Researcher: The target is HybG from Kluyvera ascorbata, a hydrogenase maturation factor. The site spans its N-terminus, several strands and loops, and a helix. The binder is an 87-residue minibinder.

Target sequence: MCIGVPGKIVAVGESIHEPAWVEINAIKRQINLSLVCENSPQELLGCWVLVHVGFAMSIIDEDEAGNIMEILKKISGEAIIP

Starting binder: SDEEDIKILLNIAISIIRKLVKKGGIDEKEAKKYFKEPSSVKGIDKLIELVKKSKNLSSEIRDALISFLKDFRKLFEKYEEIKAANQ

This is the structural model for those sequences.
Amino acid sequence: MCIGVPGKIVAVGESIHEPAWVEINAIKRQINLSLVCENSPQELLGCWVLVHVGFAMSIIDEDEAGNIMEILKKISGEAIIP
Amino acid sequence: SDEEDIKILLNIAISIIRKLVKKGGIDEKEAKKYFKEPSSVKGIDKLIELVKKSKNLSSEIRDALISFLKDFRKLFEKYEEIKAANQ
């Protein structure tokens, strides 16, 4: 039900055609950068992104990432579904 | 509050949708007919139809956009439920 989770780009290839990795809660996962890469994947190293179904949907700033993470913690910690 | 939290997520998702519509594959003018602030379920469903019909997107990108829009639709429905309950 969530639109995505924040992750930080921790590794990129020389081109968009090579694997890239995002770190989400200390777990590294492969990610497709095609929706956010303008010039080269190197520019995305260290950026925060919203991750959905293996895609970086948008670059987000650190404040946005923090807000989303805080809300996700509330949802997962508050709800006990009957 | 849950209403405020979900509204923050909705606003972020709307910003992302606008960027994705502007950047690629989907006629921005056509999309604006169906996606206005505030959003509606009918408008979201029309955006999903436009993405499904797009020939300019790879199937992987198309599927990712549709998945995102469907989750946005669910989030919007939850927001409307909470808003109604708070009235």

How do they meet?

Modeller: Binder helix 1 lies along target I68 and I71 and reaches L50, M57 and L35. Binder helix 4 covers target F55, H52, I3 and M1. All structures and outcomes here are model predictions, untested by experiment.

Researcher: What do I12P and K23R do in helix 1?

Modeller: They are predicted to destabilize the complex greatly. Position 12 shifts from target I68 to L50, and arginine trades the salt bridge with target E38 for a hydrogen bond to S34's backbone. Proline lacks the amide hydrogen a helix needs, making it the likelier culprit.

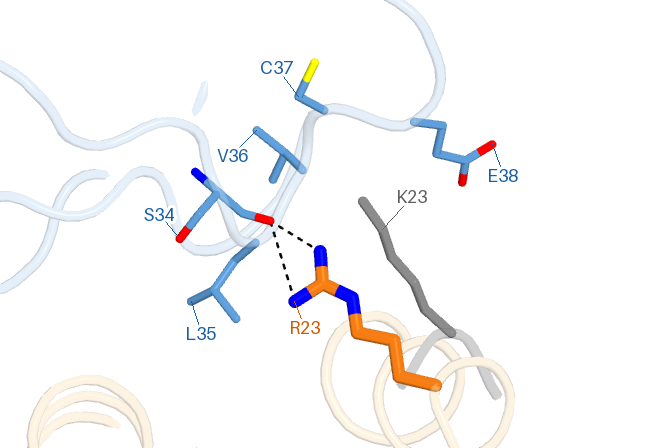
K23R beside target S34, L35 and E38, with the old side chain gray, the new one orange and target residues blue. Dashes in these pictures mark polar contacts in a single prediction; the text counts only contacts that most of the models share.

Researcher: And A13L with L75M, in helices 1 and 4?

Modeller: That mutant ranks worse than the start. Methionine reaches target I3 and I75, where leucine only grazed I3. But position 13 loses target I3, and binder L9, I16 and L20 each lose a hydrophobic partner. A larger residue at 13 may unseat helix 1.

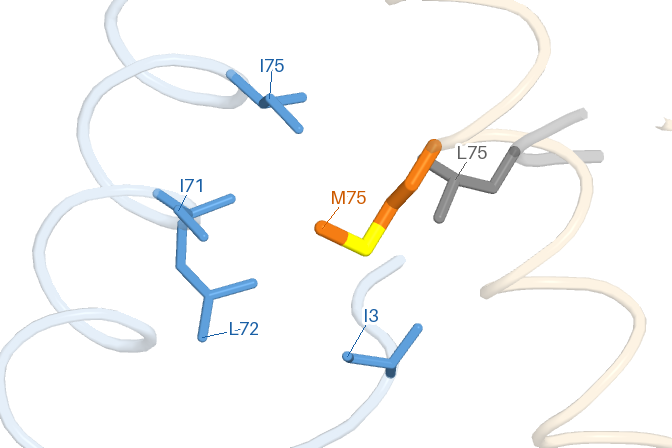
L75M with target I3, I71 and I75.

Researcher: How about two tyrosines, L9Y and D71Y?

Modeller: They score far below the start. Binder Y9 keeps target I68 and I71, adding I3 and a hydrogen bond to G4's backbone. Binder Y71 extends from target H52 across M1, C2 and I3. Despite these gains, two rings may crowd the target's N-terminus, and binder A13 loses I3.

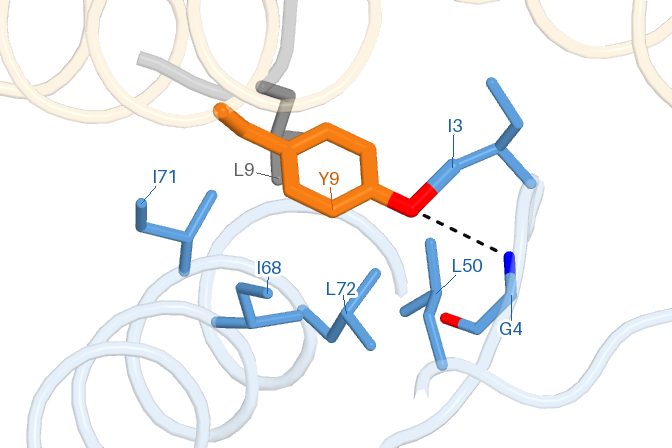
L9Y among target I3, G4, I68 and I71.

Researcher: What about I12Y and I16L, a helical turn apart?

Modeller: The pair is predicted to be damaging. Leucine retains isoleucine's target partners, L50, M57 and S58. Tyrosine keeps target I68, adds E64 and hydrogen-bonds to N67, while binder A13 loses I3. The ring may be too bulky, though neither edit is isolated.

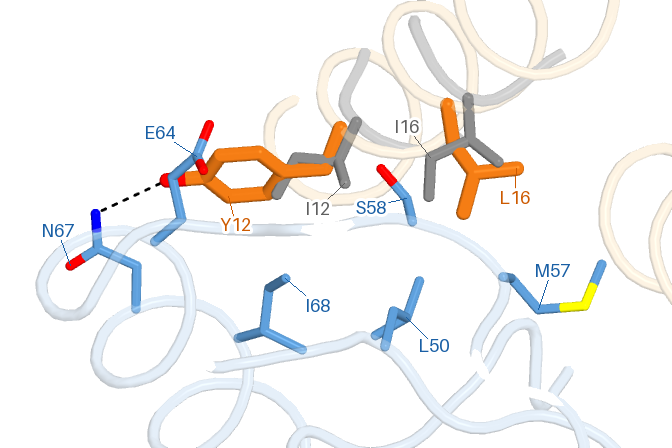
I12Y and I16L near target L50, M57, N67 and I68.

Researcher: And D5I with L9Q, early in helix 1?

Modeller: This ranks worse than the start. Isoleucine stays against target I71 but cannot form the salt bridge with target K74. Glutamine leaves target I68 and hydrogen-bonds to the M1 and I3 backbone. Those bonds may poorly repay placing a polar group among hydrophobic side chains.

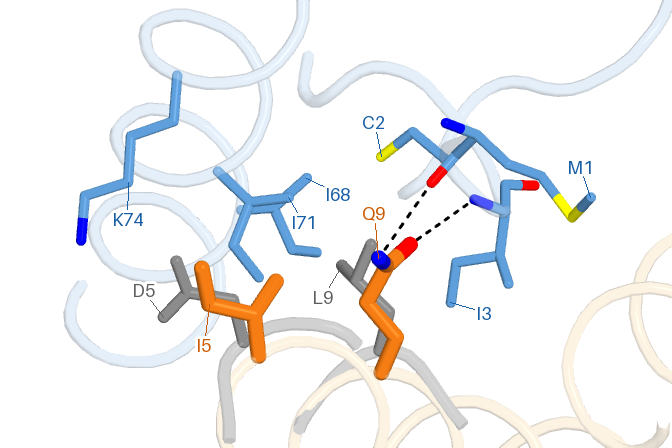
D5I and L9Q with target M1, I3, I71 and K74.

Researcher: What happens when K23R accompanies I8L?

Modeller: They are predicted to be tolerated, without gain. Position 8 moves from target I71 to N67. Arginine gives up target E38 but touches L35 and hydrogen-bonds to the S34, L35 and C37 backbone. This supports blaming proline for the earlier loss.

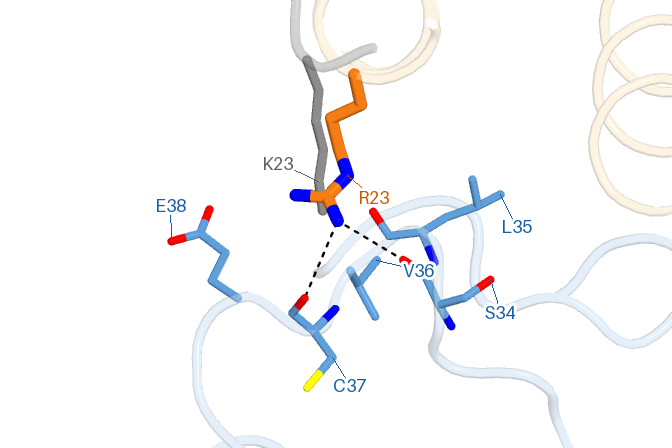
K23R by the target stretch from S34 to E38.

Researcher: How do F72H and L75I fare in helix 4?

Modeller: They rank far worse than the start. Position 72 only brushes target I3 either way, isoleucine gains a closer hold on target M1 and I3, and binder A13 loses I3. The contacts hardly explain so large a drop; polar histidine might disturb the binder's own packing.

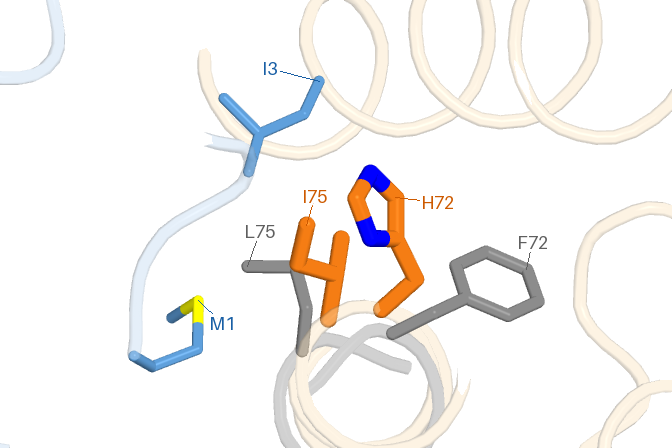
F72H and L75I beside target M1 and I3.

Researcher: And F68L with D71E, in the same helix?

Modeller: The mutant scores level with the start. Leucine preserves phenylalanine's contacts with target I3, H52 and M57, including the backbone hydrogen bond to H52, so a ring seems optional. Glutamate leaves target H52 for C2 and I3, hydrogen-bonding to C2's backbone.

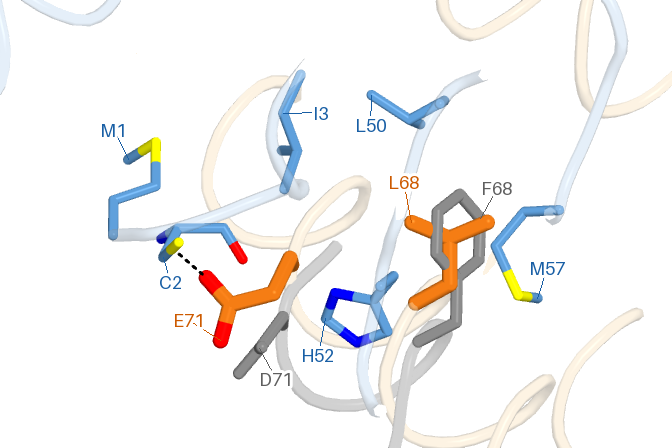
F68L and D71E with target C2, I3, H52 and M57.

Researcher: What do S15R and D71S do?

Modeller: They are predicted to stabilize the complex and become the running best. Position 15 in helix 1, previously unengaged, forms a salt bridge with target E64. Serine at 71 leaves target H52, touches I3 and hydrogen-bonds to C2's backbone. Glutamate made that bond without an overall gain, so the new bridge or serine's small, neutral side chain may matter more.

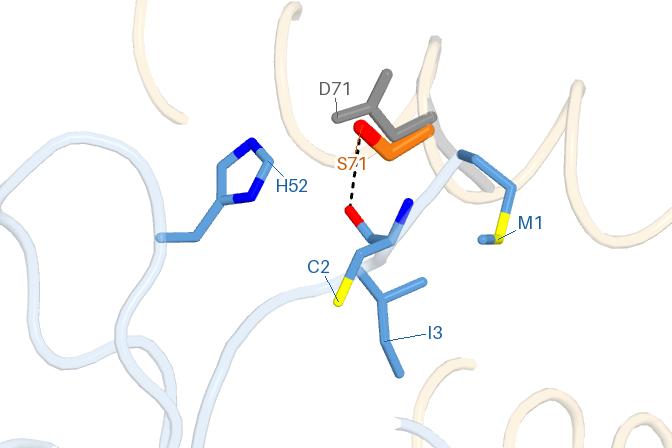
D71S near target C2, I3 and H52.

Researcher: On that design, what about I16W and K74Q?

Modeller: The predicted damage is large. Tryptophan loses target M57, keeps L50 and S58, and spreads to I3, I60 and I68, adding a hydrogen bond to S58. Glutamine in helix 4 settles closer to target M1. Binder A13 loses I3, so the big ring may wedge the surfaces apart.

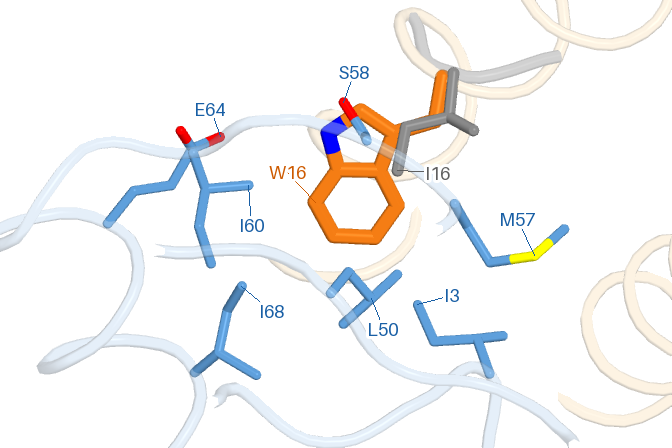
I16W among target I3, L50, S58, I60 and I68.

Researcher: And D5V with L65F?

Modeller: They rank alongside the running best. Valine keeps target I71 without the K74 salt bridge, and position 65 in helix 4 loses its faint touch on target M57. The bridge looks dispensable, which points to L9Q in the earlier D5I mutant.

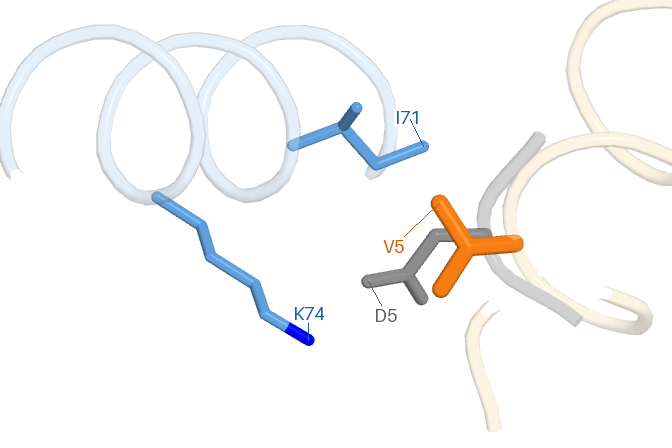
D5V beside target I71 and K74.

Researcher: How about two leucines, R15L and F72L?

Modeller: They score below the running best. Leucine at 15 forfeits the salt bridge with target E64 and finds no replacement, while position 72 still just grazes target I3. That fits a useful bridge, although losing the binder's F72 ring could also cost.

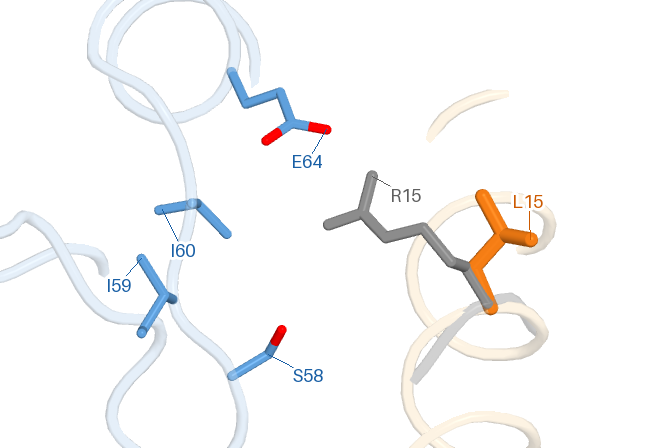
R15L near target S58, I60 and E64.

Researcher: What of the neighbouring edits I12V and A13V?

Modeller: The model predicts that they destabilize the complex. The shorter side chain at 12 only skims target I68 and its surroundings, and position 13 loses target I3, as it did with leucine. Valine may be too small for one position and too large for the other.

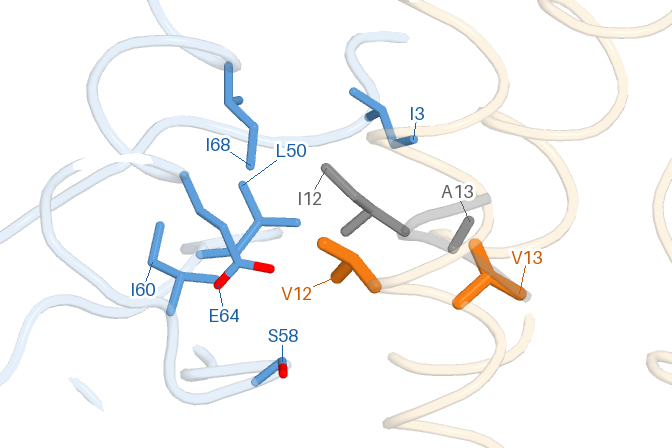
I12V and A13V with target I3, L50 and I68.

Researcher: And I61L with A64L, in helix 4?

Modeller: Both together are predicted to be tolerated, leaving the running best unchanged. Position 61, lightly touching target S34, L35 and F55 in that design, now skims only L35. Leucine at 64 keeps target F55 and adds M57, but binder F68 loses its backbone bond to H52, possibly offsetting the gain.

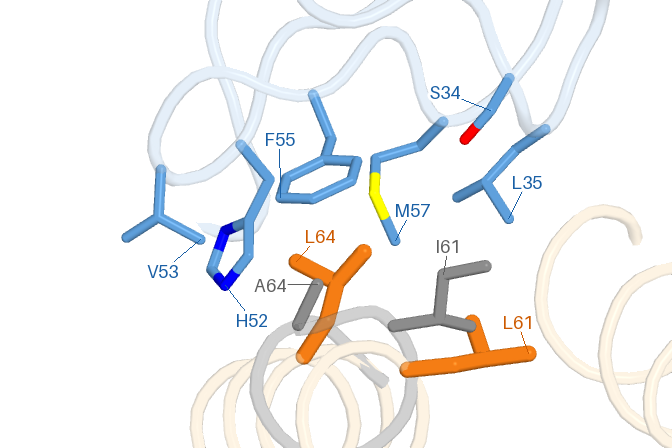
I61L and A64L near target L35, F55 and M57.

Researcher: What do D2M and I61E do?

Modeller: They score above the running best and replace it. Methionine in helix 1 brushes target I75, where aspartate had no lasting partner. Glutamate hydrogen-bonds to target S34 and rests against L35 and F55. Its polar tip and nonpolar stem seem suited to this mixed patch, though the credit cannot be separated.

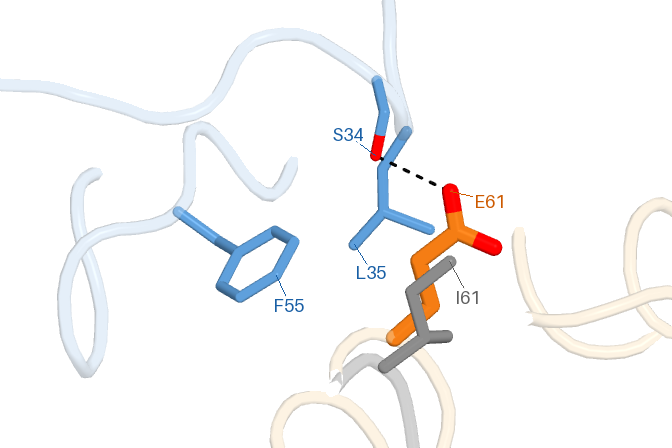
I61E with target S34, L35 and F55.

Researcher: From there, what about I6V and L65I?

Modeller: They score about the same as the running best. Position 6 in helix 1 stays clear of the target, and position 65 exchanges a slight touch on target M57 for contact with L35. Such conservative swaps at the margin probably change little.

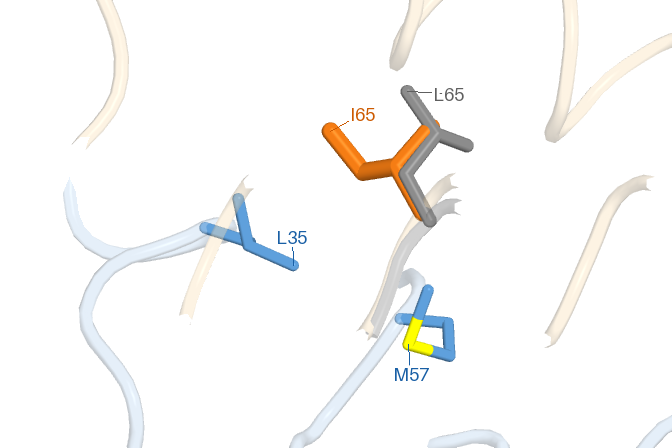
L65I near target L35 and M57.

Researcher: And the charge reversals K7E and K70E, in helices 1 and 4?

Modeller: Their predicted effect is neutral. Neither position engages the target before or after, which probably explains why either charge serves.

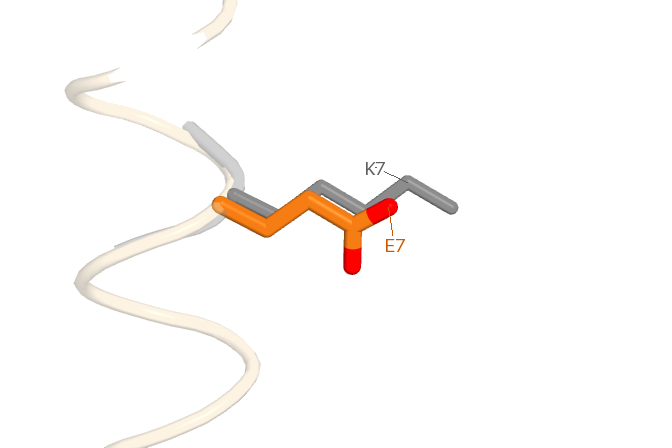
K7E, with no target residue near enough to draw.

Researcher: How do L20V and S67D fare?

Modeller: They rank far worse than the running best. Valine in helix 1 loses leucine's contacts with target L35 and M57, and binder A13 loses I3. Aspartate in helix 4 retains serine's hydrogen bond to target H52 and presses closer. Lost hydrophobic contact is a plausible cause, but the added charge may contribute.

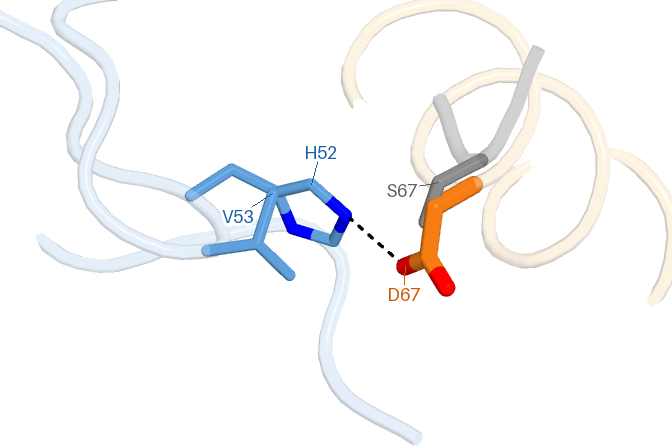
S67D beside target H52 and V53.

Researcher: Which design is best overall?

Modeller: The one carrying D2M, S15R, I61E and D71S. It ranks far better than the start, with a confidently predicted interface.

Final binder: SMEEDIKILLNIAIRIIRKLVKKGGIDEKEAKKYFKEPSSVKGIDKLIELVKKSKNLSSEERDALISFLKSFRKLFEKYEEIKAANQ

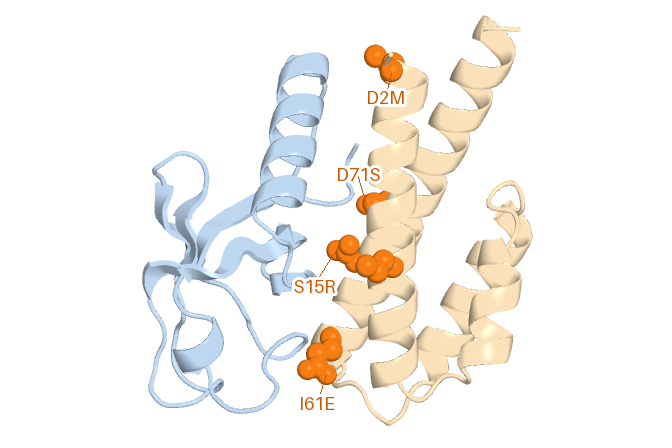
The final complex, with the target pale blue, the binder pale orange and side chains that differ from the start as orange spheres.

Researcher: So what does this target want from a binder?

Modeller: The predictions favor a closely fitted hydrophobic centre, although paired edits leave individual contributions uncertain. Binder L9, I12, I16 and L20 supply medium-sized aliphatic side chains against target I71, I68, M57 and L35. Small A13 sits against target I3, and phenylalanine or leucine at 68 covers I3, H52 and M57.

Around that centre, they favor matched polar groups: binder R15 for target E64, E61 for S34, S67 for H52 and S71 for C2's backbone. Binder positions 5, 7, 23, 65 and 70 appear permissive.

They disfavor proline in helix 1, large rings at binder positions 9, 12, 16 or 71, glutamine at 9, enlarging 13, shortening 12 or 20, and replacing F72 or L75. Aspartate at 67 is also suspect. Several mutants gain contacts yet rank worse, so fit appears to matter more than added bulk.